# Nanobody design against a bacterial SpoVG family protein

A helical glutamate, approached by all three complementarity-determining regions (CDRs) of the starting nanobody, is the most distinctive residue of this site on a bacterial SpoVG family protein. All structures and binding outcomes described here are computational estimates, and none has been measured.

Target sequence: MVVKIVPNDKANPPGKLADAELHFNDGVLDGLKLIGFAVWERRSGSGRNVTFPARQYSVNGERRSFALLRPIADAASQERVRDLVLQAYAEYEETATEAAS

Starting nanobody: QLQLQESGPGLVKPSETLSLTCTVSGGPVLTGGYFWGWIRQPPGKGLEWIGHIGRSLAVNYNPSLENRVTISVDTSKNQFSLKLSSVTAADTAVYYCARELRRRGRRRRGPVDYRGQGTLVTVSS

Predicted structure:
Amino acid sequence: MVVKIVPNDKANPPGKLADAELHFNDGVLDGLKLIGFAVWERRSGSGRNVTFPARQYSVNGERRSFALLRPIADAASQERVRDLVLQAYAEYEETATEAAS
Amino acid sequence: QLQLQESGPGLVKPSETLSLTCTVSGGPVLTGGYFWGWIRQPPGKGLEWIGHIGRSLAVNYNPSLENRVTISVDTSKNQFSLKLSSVTAADTAVYYCARELRRRGRRRRGPVDYRGQGTLVTVSS
Repeated sequence: MVVKIVPNDKANPPGKLADAELHFNDGVLDGLKLIGFAVWERRSGSGRNVTFPARQYSVNGERRSFALLRPIADAASQERVRDLVLQAYAEYEETATEAAS
Repeated sequence: QLQLQESGPGLVKPSETLSLTCTVSGGPVLTGGYFWGWIRQPPGKGLEWIGHIGRSLAVNYNPSLENRVTISVDTSKNQFSLKLSSVTAADTAVYYCARELRRRGRRRRGPVDYRGQGTLVTVSS
């Protein structure tokens, strides 16, 4: 499995740094990708956040979301994926400008 | 003493997938502080960077090849691999695997400190 960073080169939505995808290369998921992760700049400017692929829905006119990649039991499993995506974005940044030059 | 060795078919038919493996010896693949990548040299042309993978499993690809390139790693075999889909005669080249030093600060690729001997892949009917 590898992480593909797709940078957001538009001003919209504000604060979105990139989309991220998990690409699979073995087992039953070989040749498939999971899309819908996003990397955001925190409003405080002190870091970054990751949103997971989610369904959007409404309850009594109020918008809600339901994450599609969920822990079976241990919440740490979701945090490992979040940290993977954050580290992947940090490494992506180190070389993206060099590739353009 | 680190050594990189390319392996894979030397002849690939047009429209098929080029597949190469780099076997690393003398040290573990995905060592921190490095990127693990592929470069190629078409006949009579300069070196072209294809892409690399880092310890975080993040991939970066040359934008001109991005939609056809897959780089992967198998730490249990101490290998990393290249797949290039939908090949044409323009993909005929000598392919090298390489370790890049990770540079701090400014967003720049570091120099290659170890490179394989290269393997010629010809795309031909």

Residues are numbered sequentially along each chain, without an antibody numbering scheme, and the glutamate is target E91. In the starting model, binder F35 rests against it, S56 hydrogen bonds to it, and R102 forms salt bridges with it and target E94. Nearby, the backbones of binder L57 and V59 pair with V3 in the target's N-terminal strand. Each candidate is made from, and compared with, the best design so far.

## G54R

The CDR2 replacement G54R ranks far lower than the starting design. The glycine only grazes target E91, and with arginine the complex cannot be modelled reliably. Although a positive charge might seem suited to a nearby glutamate, the loop probably needs glycine's small size or backbone freedom.

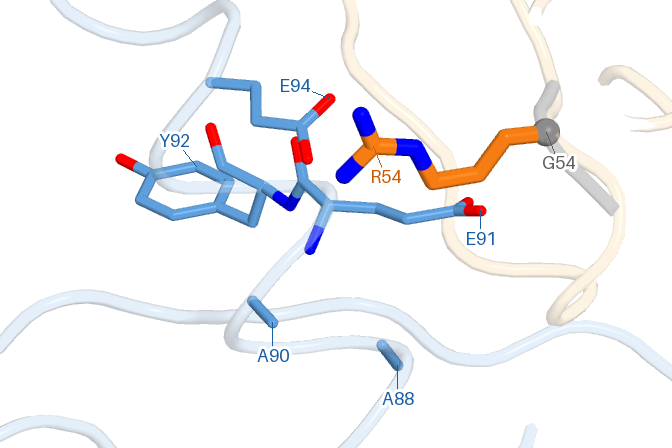
G54R laid onto the earlier pose near target A88, E91 and Y92, with the old residue gray, the new one orange and target residues blue. These views use one predicted model apiece and draw its polar contacts as dashes; some don't hold up in repeat predictions, and the text doesn't count them.

## V59M

V59M, also in CDR2, is predicted to be strongly deleterious. Valine lies against target V2 and K4 while its backbone bonds to V3, whereas the methionine candidate has no dependable binding mode. A short, β-branched side chain favors extended backbone and may support this strand pairing better than a long, flexible one.

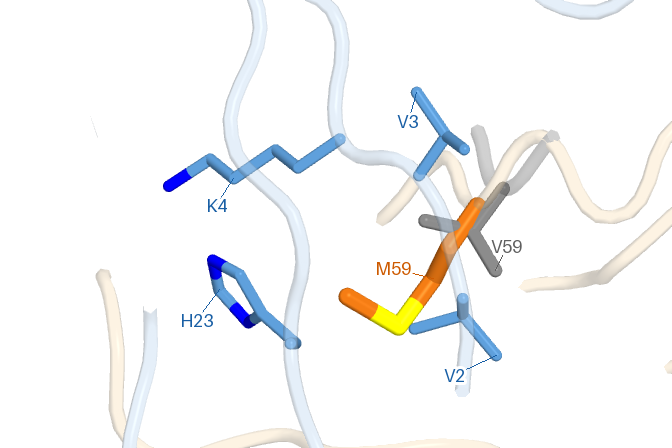
V59M beside target V2, V3, K4 and H23.

## R108K

In CDR3, R108K is predicted to be neutral and is not retained. Arginine makes only glancing contact with target E98, and lysine has no persistent partner. The charge is conserved, and there appears to be little interaction to lose.

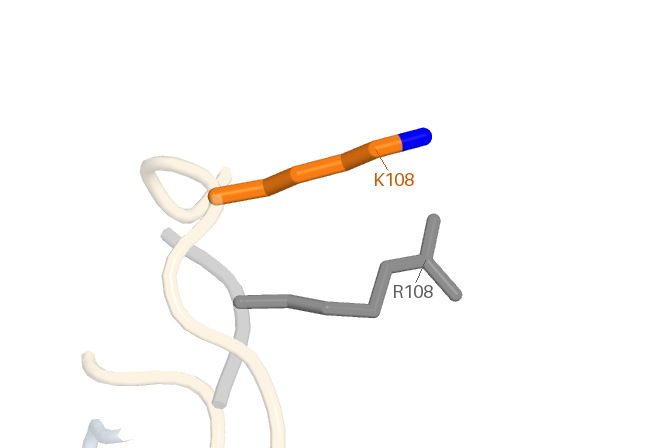
R108K with the old binder laid onto the new pose and no target residue close enough to draw.

## I53T

The CDR2 candidate I53T ranks far lower. Isoleucine makes a hydrophobic contact with target V2, and threonine leaves the binder's placement uncertain. Both are β-branched, so lost nonpolar bulk or the added hydroxyl is the likely cause.

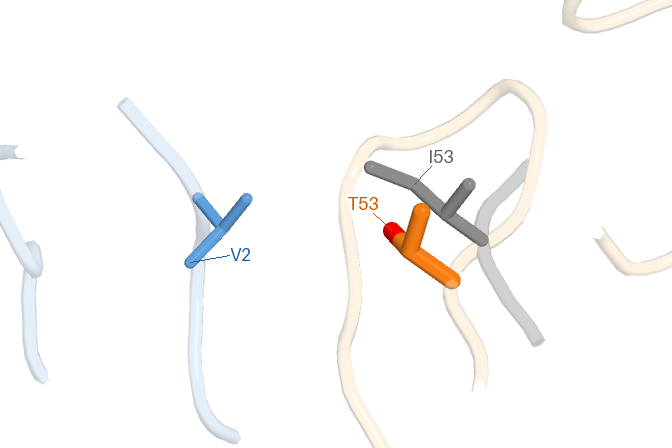
I53T next to target V2.

## R55V

R55V in CDR2 is predicted to destabilize the complex. Arginine merely brushes target E91, yet valine yields no reliable model. So slight a contact does not explain the result, though β-branching may suit this part of the loop poorly.

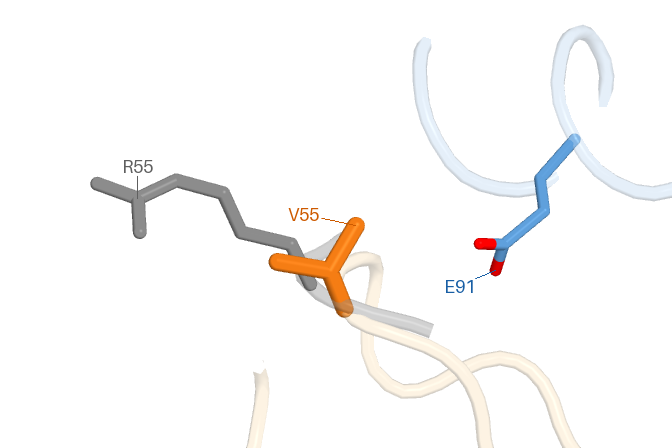
R55V with target E91.

## A58Y

With A58Y in CDR2, the candidate ranks far higher and becomes the best design so far. Alanine reaches only target A88, while tyrosine also meets I5 on the strand and E91 and Y92 on the helix. The larger side chain appears to fill a mostly hydrophobic space between these elements. The gain comes despite the loss of a hydrogen bond between binder framework residue S72 and target N25.

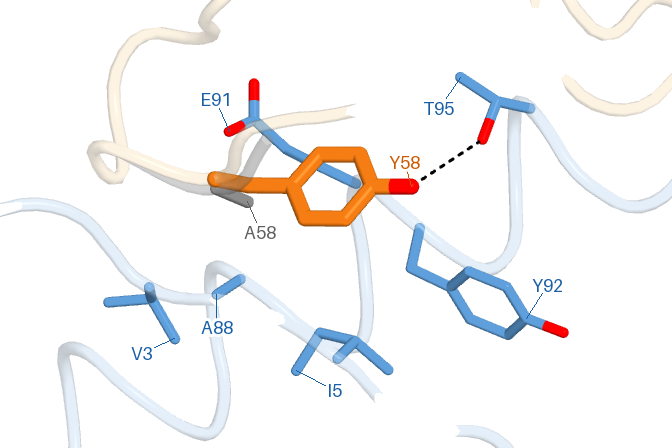
A58Y among target V3, I5, A88, E91, Y92 and T95.

## R104P

Adding R104P in CDR3 leaves the ranking essentially unchanged, and arginine stays. It has no lasting target contact in this model, and proline only skims target E94. The position seems to tolerate both a lost charge and a stiffer backbone.

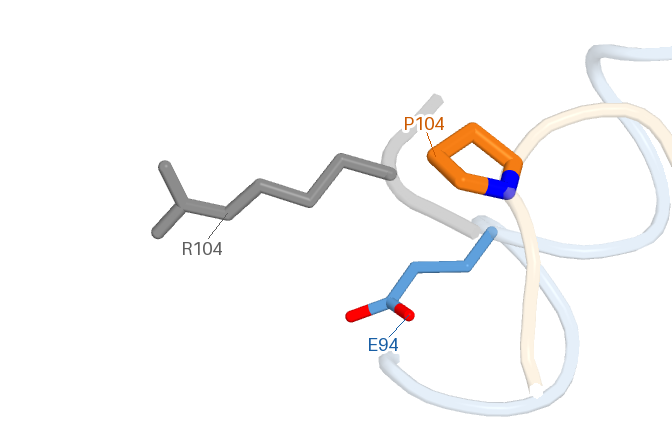
R104P near target E94.

## L57T

The CDR2 replacement L57T ranks lower. Threonine preserves leucine's backbone hydrogen bonding to target V3 and adds contact with V2, so the contacts do not account for the decline. Leucine may help organize the binder's own loop.

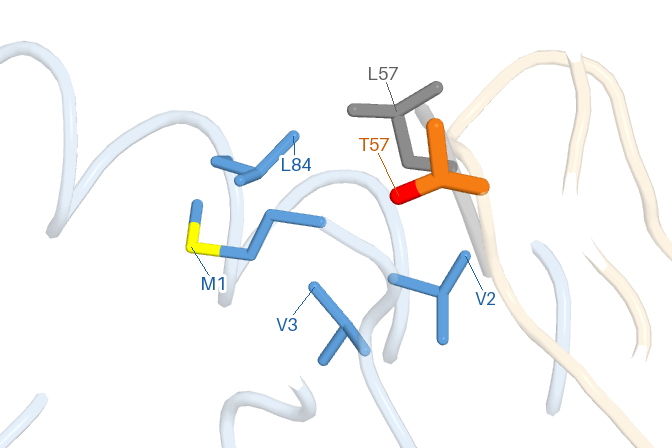
L57T with target M1, V2, V3 and L84.

## Y58L

Y58L in CDR2 is predicted to be beneficial and is carried forward. Leucine touches the same target residues as tyrosine: I5, A88, E91 and Y92. Taken with the alanine result, this suggests that the space rewards a side chain large enough to span strand and helix, but accommodates an aliphatic group more comfortably than a rigid phenol.

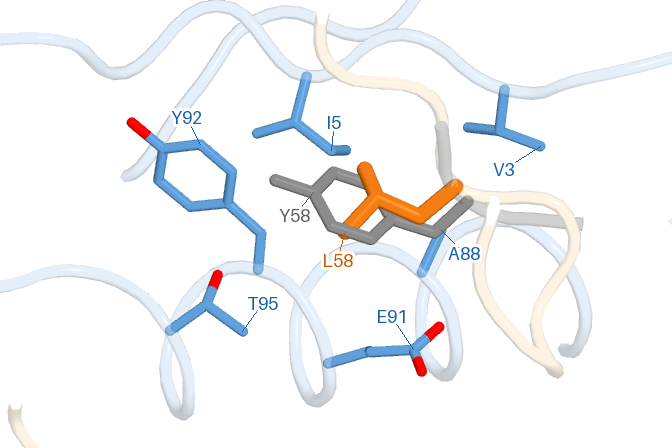
Y58L among target V3, I5, A88, E91, Y92 and T95.

## R106N

The CDR3 candidate R106N ranks level with the best design so far and is set aside. Arginine has no consistent partner here, whereas asparagine makes a main-chain hydrogen bond to the backbone of target T95. Such a bond needs no particular side chain and brings no evident advantage.

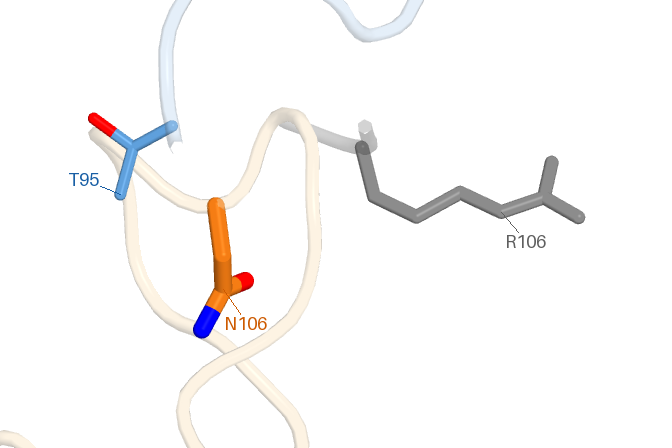
R106N near target T95, with the old binder laid onto the new pose.

## R106W

At the same position, R106W is predicted to be neutral, so arginine remains. Where arginine lacks a regular contact, tryptophan lightly touches target T95 and A96. Hydrophobic bulk presumably offers little without a recess in which to bury it.

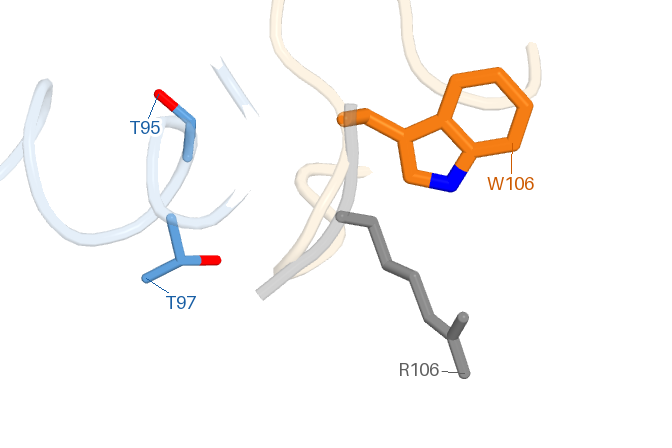
R106W with target T95 and T97.

## V59N

V59N in CDR2 is predicted to destabilize the complex severely. Valine's packing against target V2 and K4 and its backbone pairing with V3 give way to a poorly defined complex. Since polar asparagine and nonpolar methionine both fare badly, the position probably depends on valine's branched shape as well as its hydrophobicity.

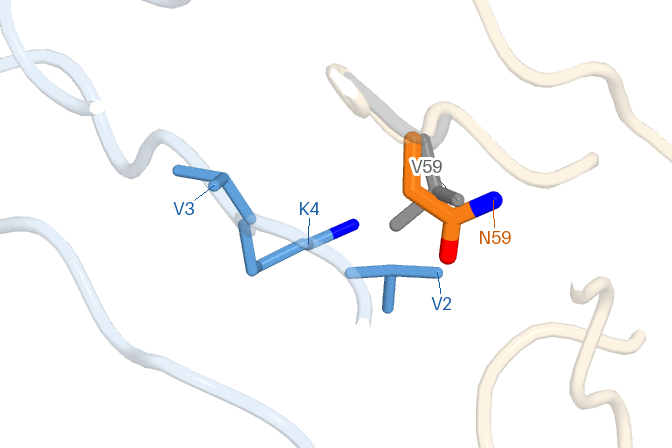
V59N beside target V2, V3 and K4.

## R108T

R108T in CDR3 makes no appreciable difference to the ranking and is not adopted. Arginine now grazes target T95, and threonine holds no stable contact. As with lysine, the result suggests a peripheral position, and here even the charge appears dispensable.

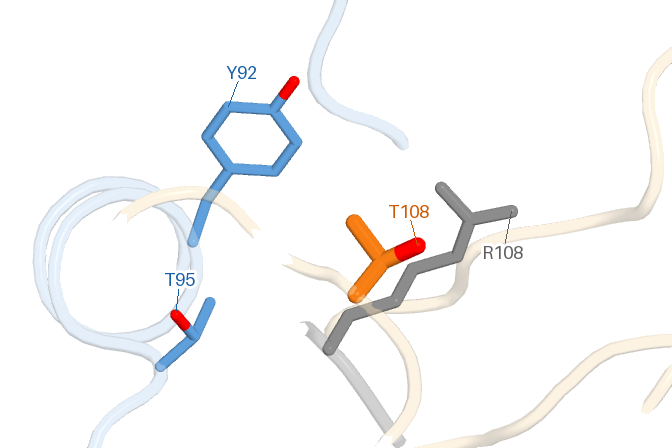
R108T with target Y92 and T95.

## S56H

The candidate carrying S56H in CDR2 ranks lower. Serine nestles against target Q87, A88 and E91, bonding to E91 through both backbone and side chain. Histidine keeps the backbone bond and gains a hydrogen bond to Q87, but loses the side-chain bond to E91 and the packing against A88 and E91. A small hydroxyl group seems to fit this helical surface better than an imidazole ring.

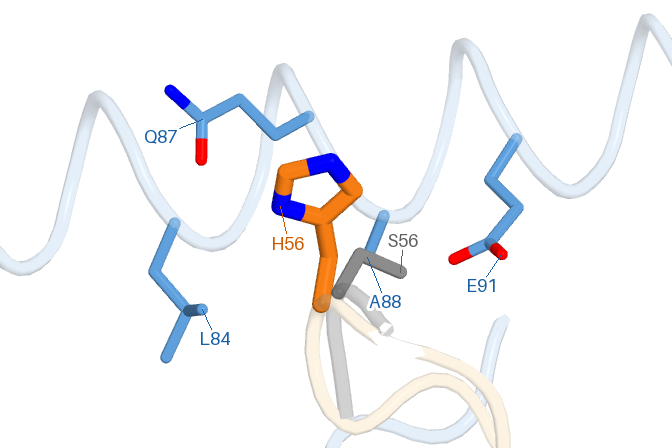
S56H beside target L84, Q87, A88 and E91.

## G54R in the L58 background

Repeated on the design carrying L58, G54R ranks far lower. Glycine again lies at the edge of target E91, and arginine again prevents a trustworthy placement. Improved packing elsewhere in CDR2 apparently does not relieve the constraint at this position.

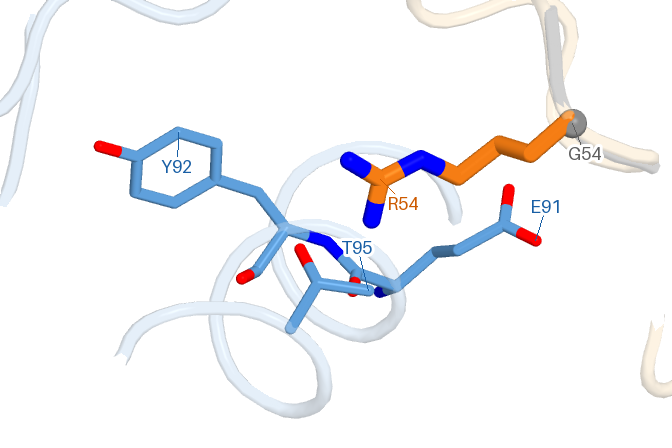
G54R laid onto the earlier pose near target E91, Y92 and T95.

## R102K

R102K in CDR3 is predicted to stabilize the complex and is carried forward alongside L58. In the preceding design, arginine rests against target T95 and lacks the salt bridges it had in the starting model. Lysine lies against target E91 and restores the bridges to E91 and E94. Because the charge is unchanged, the gain probably reflects geometry, with the compact ammonium group fitting more readily between the glutamates.

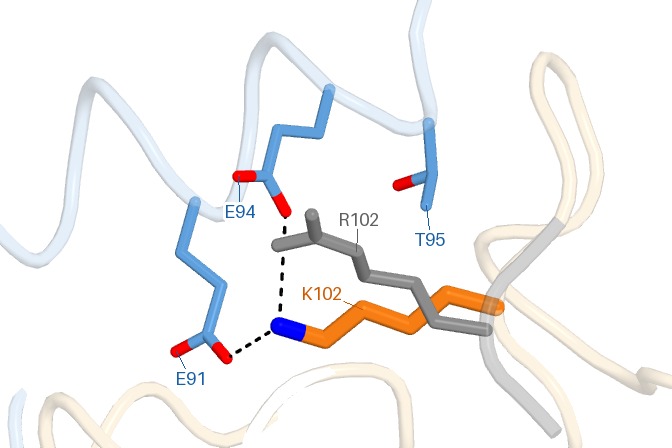
R102K with target E91, E94 and T95.

## R55H

The CDR2 replacement R55H is predicted to be neutral and is not kept. Both residues make a backbone hydrogen bond to target E91, and histidine adds packing and further hydrogen bonding there without evident benefit. Given the earlier decline with valine, a polar side chain without β-branching may be sufficient.

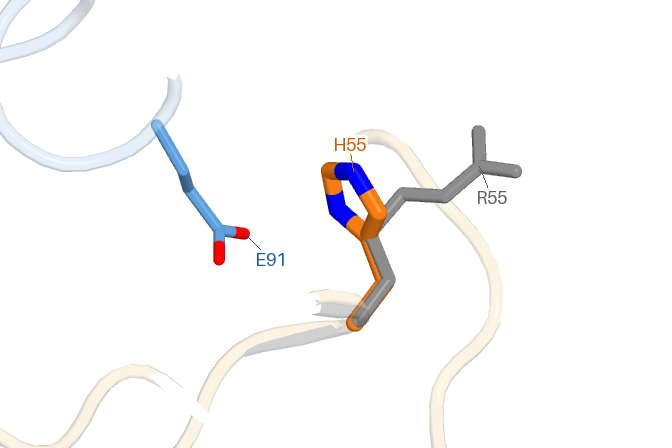
R55H next to target E91.

## R103G

R103G in CDR3 ranks about the same, leaving the best design so far unchanged. Arginine has only marginal contact with target T95, as glycine does with E94 and T95. This side chain therefore seems to contribute little to the interface.

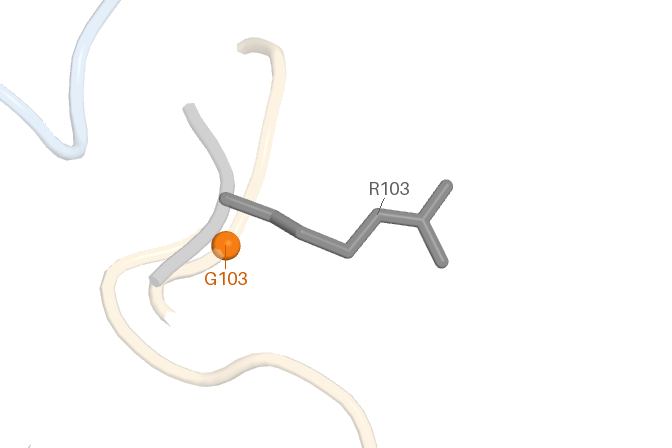
R103G, with no target residue close enough to draw.

## The design carrying A58L/R102K

The best design overall carries A58L/R102K, with leucine reached by way of tyrosine. It ranks far higher than the starting nanobody, and its interface is predicted with confidence.

Final sequence: QLQLQESGPGLVKPSETLSLTCTVSGGPVLTGGYFWGWIRQPPGKGLEWIGHIGRSLLVNYNPSLENRVTISVDTSKNQFSLKLSSVTAADTAVYYCARELKRRGRRRRGPVDYRGQGTLVTVSS

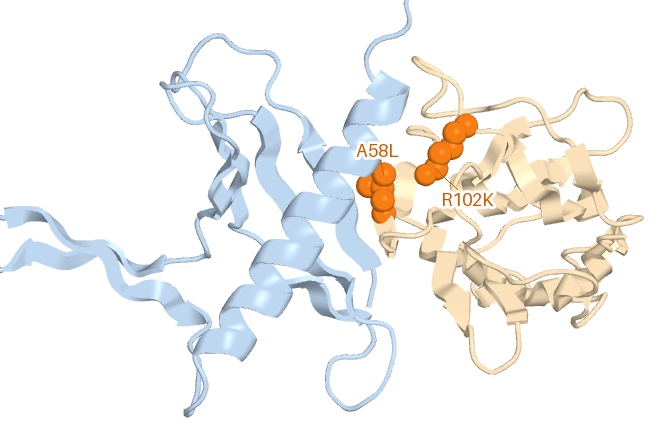
The whole final complex, with the target pale blue, the binder pale orange and the A58L/R102K side chains as orange spheres.

## What the target wants from a binder

The predictions favor a CDR2 that engages the target's strand and helix together. Binder L57 and V59 pair with the backbone of target V3, and the compact, branched V59 also covers target V2 and K4. Binder position 58 is best served by a substantial hydrophobic side chain against target I5, A88, E91 and Y92, with leucine preferred to tyrosine and tyrosine strongly preferred to alanine.

Around target E91, the models favor a small hydrogen-bonding serine at binder position 56 and a lysine at 102 that also reaches target E94. Binder F35 and the backbone of R55 complete this cluster, while framework E66 forms a salt bridge with target K4, although neither F35 nor E66 is tested by replacement.

The predictions argue against arginine in place of binder G54, histidine at 56, threonine at 53 or 57, valine at 55, and methionine or asparagine at 59. The replacements tried at CDR3 positions 103, 104, 106 and 108 are neutral, even though this stretch touches target T95 and T97 in the final model. Expected affinity thus seems to depend mainly on preserving the strand pairing, filling the space between strand and helix, and placing a positive charge precisely between the target's glutamates.